A helical surface that mixes acidic and basic side chains with small nonpolar patches poses a problem of balance: a binder must cover the patches while accommodating charges of both signs. The site examined here, on bacterial ribosomal RNA large subunit methyltransferase H, is such a surface, and the binder is an antibody Fv. All structures and effects on binding are computed judgments of the interface, not measurements.

Target sequence: MAKMIFLTVGSLKNKACLALQEEYLGRIRHYTSCELIEARDATQKIPESENLLKKIGSGDFVVLLDEKGKTVSSTGLAQQIQKWNGQGLKRVVWIVGGAFGVAEEIKKKANLVLSLSSLTLPHELARVVFFEQIYRAFTILKGEKYHHE

Starting design: VH: EVQLQESGPSLVKPSQTLSLTCSVTGDSISNRAWSWIRKFPGNKLEYMGYILDSENKFYHPSLKSRISITRDTSKNQYYLQLNSVTTEDTATYYCASWEGDVWGAGTTVTVSS VL: DIVLTQSPATLSVTPGDSVSLSCRASQSIRVSLHWYQQKSHESPRLLIKYAFVLLSGIPSRFSGSGSGTDFTLSINSVETEDFGMYFCQQTFNLPPTFGGGTKLEIK

This is the structural model for those sequences.
């Protein structure tokens, strides 16, 4: 199973979001090897995206989270993860951009661009929703009762 | 209200198997993950392992060769089995929710000839 | 394994005093640090999860702070029911580990 790298911009400042991030990361680690990498934030999009690019290795499978990406359901996300397991990928890097979004060079590096919601969410809440949905996807793959159809 | 209660022997001889039962009331054991934790003389706590609602398990590496955690959803119970005990396994054994918000009262087990 | 070091080992106070208990991790655990209380002849009781989230039903005189390697449990105006052992626990890496505890006792 590929290692999941969660590449984010900066640390969460809202304490409730920070606690929820750690809770879902802890739960995800029961299913797969994962790591949170917090790239340095910046005051402008291009320098911030350069900080993200420094953390992406050649050969990484890059998934960009973008509100304009392909919308997936919770079961669709689970199916996508199952597909990657069958492909023998070594590293899957999930990019969660900051308030500025990401520069075009990041989009060029992306192998897949996904949207988890058609709603506009505050940046920190969106990060928490992302981790919850990754956890939910693993519970679906294992047939656990957390997800209700 | 969820409640947990440990049961089993208070005295076990060296080289034997320690078997403990945790009985759960107020919720189905299939809805949550459940842990075993022990407290040695001298107030040292050790996290022994847990069983997830999927029945996937974690065991402390130092115990992995001799520990088993299982469950029986029809009895709403989960179990600890610790093989080949020594006097160093003397402790108070707790069952607890994986989140740590609900604990049993604990049961003291002495390993002695 | 991540080692948690609690200090002081014993803290003797009078009811009404305010106190701070320290927990230091051998490596960064971000905020995956939890605080338990254990009174004589009782099981552990979770007070605070993720460094600063107070559980429902825990008095507001309890609070937690810290991140990374240094964490503090604070009790504002200790009450007689607060005396007992306090343990920190990390869940950042497996195996989860506990600190050695701080005994809060009446002076």

Numbering is sequential along each chain. Binder residues are marked VH or VL, and unmarked residues belong to the target. Initially, VL faces the stretch from K15 to R29, while VH meets R27, H30 and E144. Each candidate is built from, and compared with, the incumbent, the best design so far.

The first candidate carries VL Y50E, replacing a CDR-L2 tyrosine that lies against A19, E22 and E23. Owing to this replacement, the predicted complex weakens sharply. No reliable pose emerges, plausibly because a packing ring gives way to a negative charge beside two glutamates.

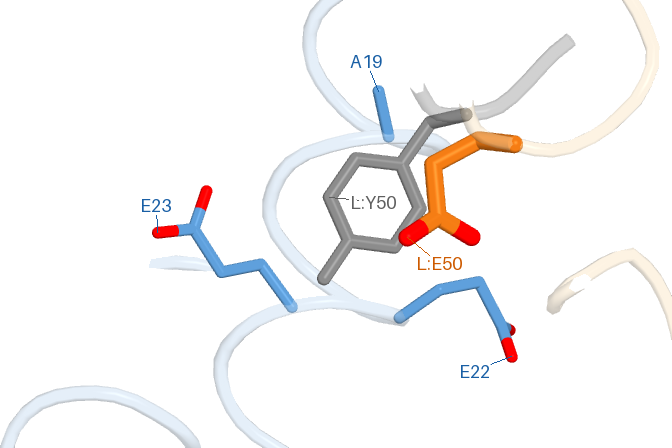
VL Y50E near A19, E22 and E23, with the old side chain gray, the new one orange and target residues blue. Here and below, any dashes link polar atoms that lie close in one sampled model; the discussion ignores those that don't recur across predictions.

VL R30V replaces a CDR-L1 arginine that forms a salt bridge with E22 but sits near the like-charged R29. Its effect is to reduce predicted binding greatly. The binder has no dependable placement, suggesting that the bridge outweighs any repulsion.

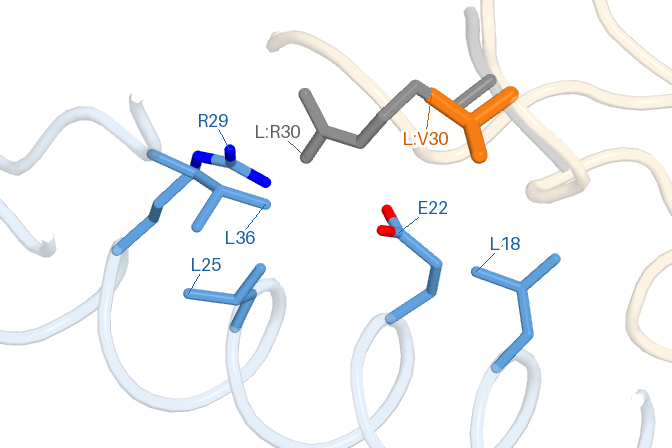
VL R30V with E22, R29 and L36.

VL P95H alters a CDR-L3 proline with no consistent target contact. This candidate outperforms the incumbent in predicted binding and is carried forward. The histidine makes no consistent contact either, but VH F58 and VL L94 now meet H30, and VL R30 reaches L36. The benefit is probably indirect, through loop shape.

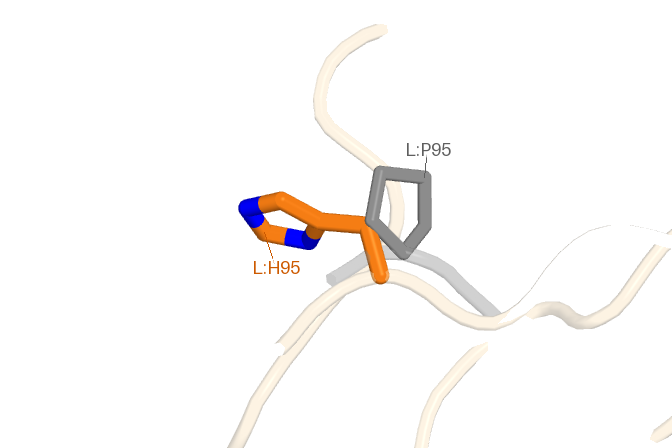
VL P95H, with no target residue close enough to draw.

In CDR-H1, VH N31D replaces an asparagine that grazes K145. With this replacement, the modelled complex holds about as before, and the incumbent stays. The aspartate forms a salt bridge with K145, whose value may be offset by the cost of shedding water.

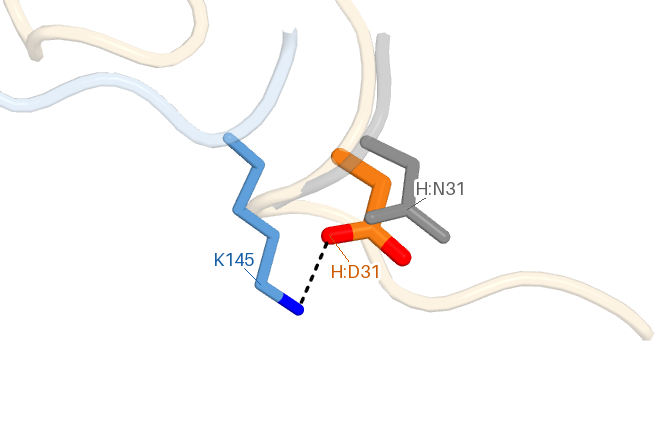
VH N31D beside K145.

VH F58Y adds a hydroxyl to a CDR-H2 ring resting on H30. In effect, it leaves predicted binding as it was and is not kept. The tyrosine retains the packing and hydrogen-bonds to the H30 backbone, perhaps merely replacing a bond to water.

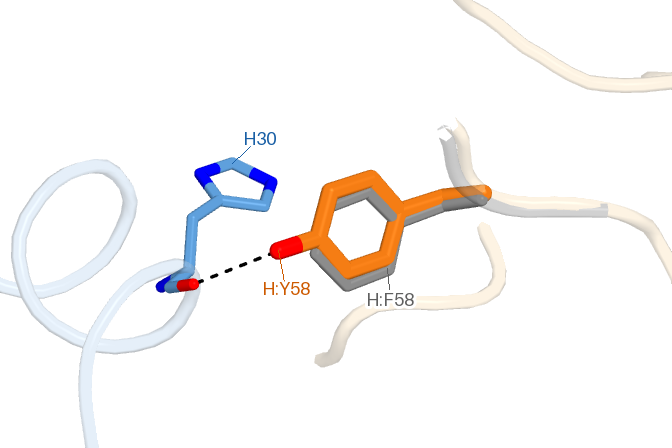
VH F58Y beside H30.

VL R30Y puts an aromatic ring in place of the arginine that pairs with E22 and now also touches L36. The resulting binder falls far below the incumbent in predicted binding. No pose is well defined, which suggests that bulk and a hydroxyl cannot substitute for the charge.

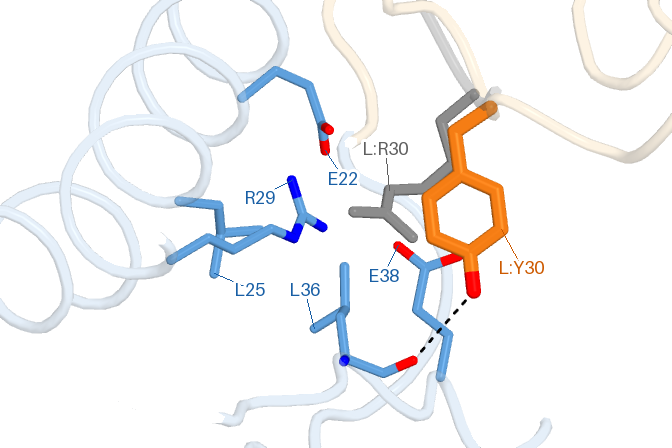
VL R30Y with E22, R29 and L36.

VL Y50N/F92Q removes two rings, the first lying on A19, E22 and E23, the second belonging to a CDR-L3 residue whose backbone hydrogen-bonds to R29. Owing to the pair, the computed complex weakens severely. Without a trustworthy pose, lost aromatic packing is only a likely cause, and the two effects cannot be separated.

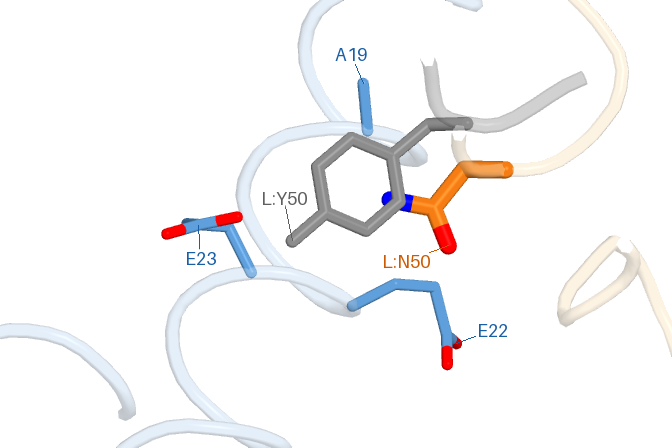
VL Y50N with A19, E22 and E23.

VH S54P replaces a CDR-H2 serine that touches and hydrogen-bonds to E144. What it does is boost predicted binding, and the candidate becomes the incumbent. Proline has no lasting target contact, but VH E55 now bridges to K142, VH L52 meets Y31 and VH W98 meets G26. H30 loses its hydrogen bond with VH Y50 and its packing with VH F58 and VL L94. Proline may restrain the loop in a more favorable arrangement.

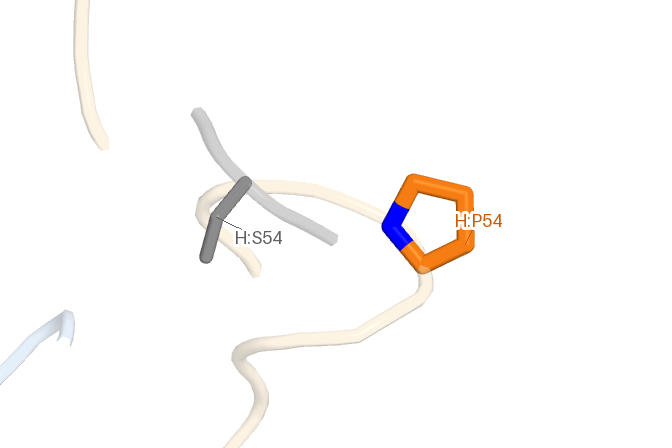
VH S54P, with the old binder laid onto the new pose and no target residue close enough to draw.

VH Y50F takes the hydroxyl from a CDR-H2 tyrosine lying against H30. This binder matches the incumbent in predicted binding and is set aside. The ring still meets H30, and the hydroxyl, already without its bond to the target, seems dispensable. VH F58 regains H30 and VH E99 pairs with R27, without net benefit.

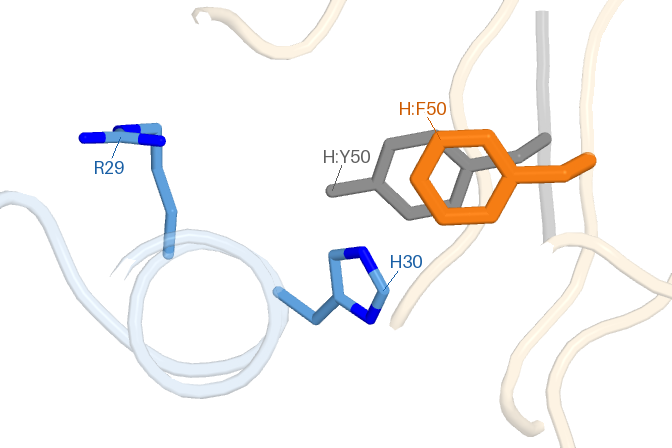
VH Y50F with R29 and H30.

VL R30H/Y50H changes both the arginine paired with E22 and the tyrosine covering A19, E22 and E23. With these replacements, the predicted complex weakens greatly. No credible pose results. Histidine, shorter and mostly neutral, probably fills these roles poorly, though neither replacement is tested alone.

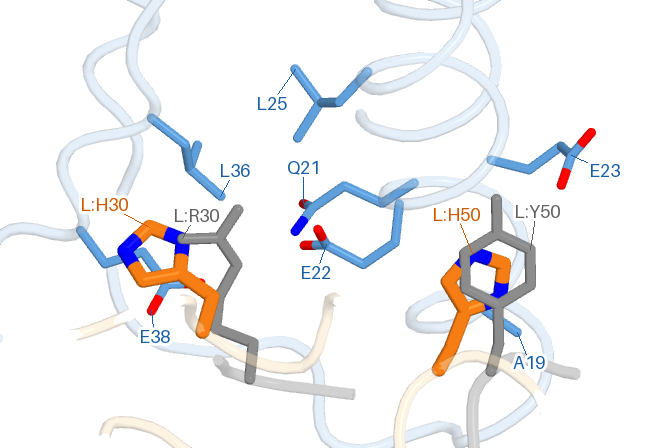
VL R30H/Y50H with A19, E22, E23 and L36.

VH N31D/VL L94V combines replacements at an asparagine now lacking steady contact and a CDR-L3 leucine resting on R29. Together they raise predicted binding, and both are carried forward. The aspartate lies against K145, the valine keeps the R29 contact, and VH A33 gains H30. VH N31D was neutral earlier, but in a different background, so the credit remains unassigned.

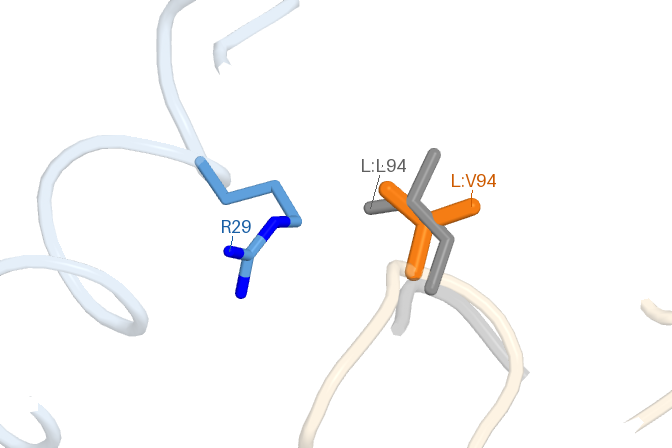
VL L94V beside R29.

VL T91V/N93S alters two CDR-L3 residues that only brush R29. The candidate is level with the incumbent in predicted binding and is not adopted. VL V91 makes a backbone hydrogen bond to R29, VL S93 remains marginal, and VH E99 pairs with R27. These contacts do not explain the lack of gain.

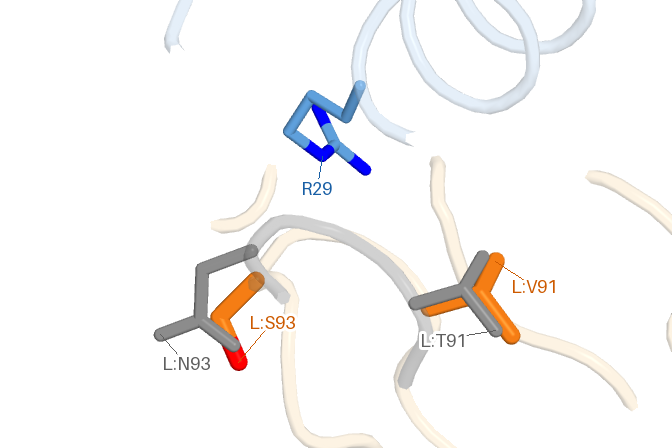
VL T91V/N93S beside R29.

VH D53S removes a CDR-H2 carboxylate that pairs with K142 while lying near the like-charged E144. Owing to this change, the modelled complex weakens substantially. Serine only grazes E144, and both the VH E55 bridge to K142 and the VH A33 contact with H30 disappear. The aspartate likely anchors the loop.

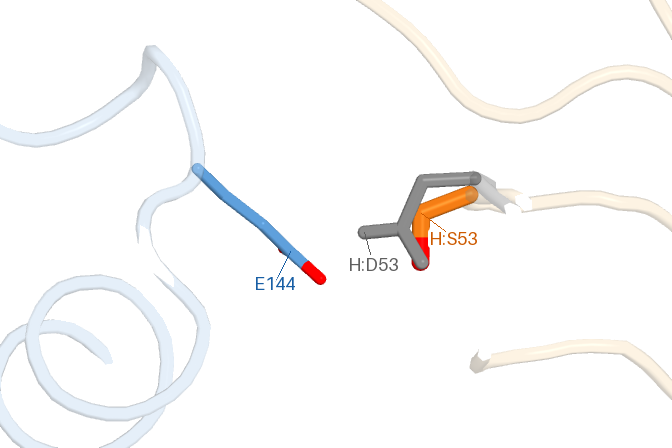
VH D53S near E144, with the old binder laid onto the new pose.

VH D31L makes the residue lying against K145 nonpolar. It essentially leaves predicted binding unchanged, so the aspartate stays. Leucine touches K145 too, implying that charge matters little here.

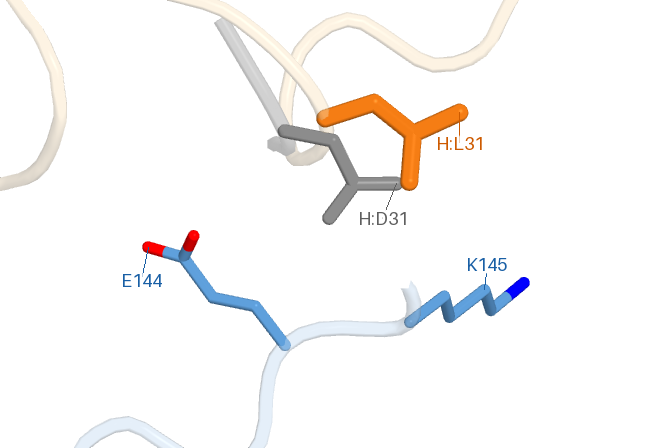
VH D31L with E144 and K145.

VL R30F exchanges the arginine contacting E22 and L36 for a nonpolar ring. This binder underperforms the incumbent in predicted binding by a wide margin. Phenylalanine settles against E38 instead, and VL V31 loses contact with E22. The missing salt bridge is again the likely cause.

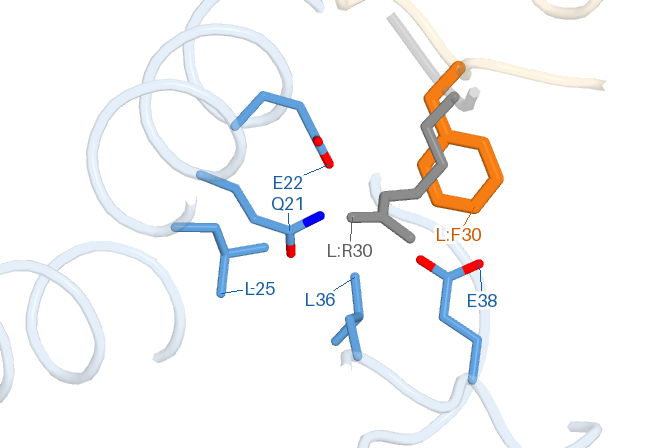
VL R30F with E22, L36 and E38.

VH L52I moves the branch point of a CDR-H2 side chain that rests on Y31. As a result, the predicted complex weakens. Isoleucine meets H30 instead, and VH A33 loses that residue, although VH F58 gains it and VH E99 pairs with R27. Leucine's shape probably fits better beside Y31.

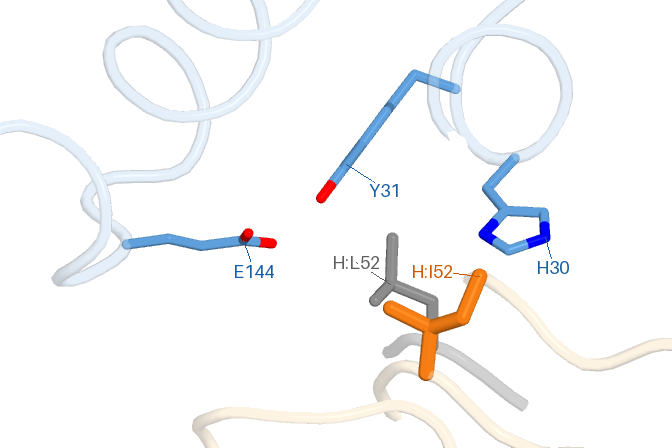
VH L52I with H30, Y31 and E144.

VL V94A shortens the valine in contact with R29. The replacement leaves predicted binding much as it was and is not retained. Alanine scarcely reaches R29, so this packing appears to contribute little.

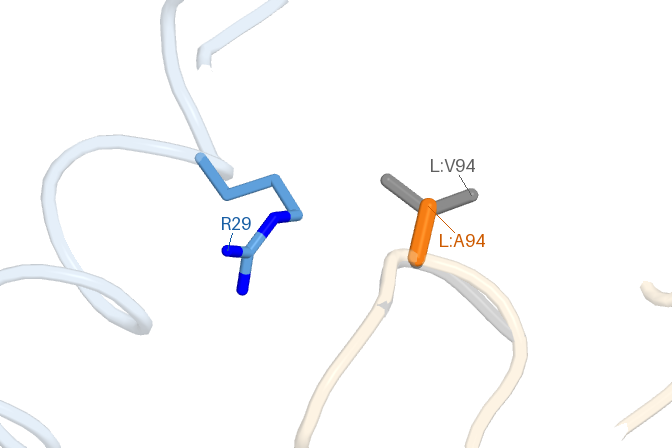
VL V94A beside R29.

The best design overall carries VH N31D/S54P and VL L94V/P95H. Its interface is confidently modelled, and its predicted binding is far better than that of the start.

Final design: VH: EVQLQESGPSLVKPSQTLSLTCSVTGDSISDRAWSWIRKFPGNKLEYMGYILDPENKFYHPSLKSRISITRDTSKNQYYLQLNSVTTEDTATYYCASWEGDVWGAGTTVTVSS VL: DIVLTQSPATLSVTPGDSVSLSCRASQSIRVSLHWYQQKSHESPRLLIKYAFVLLSGIPSRFSGSGSGTDFTLSINSVETEDFGMYFCQQTFNVHPTFGGGTKLEIK

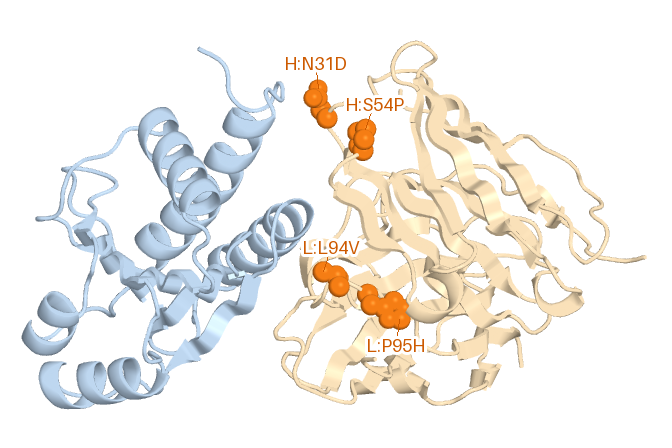
The final complex, with the target pale blue, the binder pale orange and side chains that differ from the start as orange spheres.

The predictions favor a binder that answers charge on both sides of this site. On the VL side, that means an arginine at VL 30 to pair with E22 and a tyrosine at VL 50 to cover A19, E22 and E23. Every candidate altering either loses heavily in predicted binding. On the VH side, it means an aspartate at VH 53, joined by VH E55, facing K142, with a leucine at VH 52 against Y31. Between them, VH A33, VH Y50, VH N56 and VH W98 surround H30, and phenylalanine serves equally at VH 50.

Proline at VH 54 and histidine at VL 95 are also favored, probably for shaping their loops, whereas VH 31 and VL 94 tolerate some variety. The predictions argue against giving up the E22 or K142 salt bridge to relieve a nearby like charge, placing an acid or a smaller polar residue at VL 50, or using isoleucine at VH 52. Extra polar contacts to K145, R27 or the H30 backbone bring no evident predicted gain.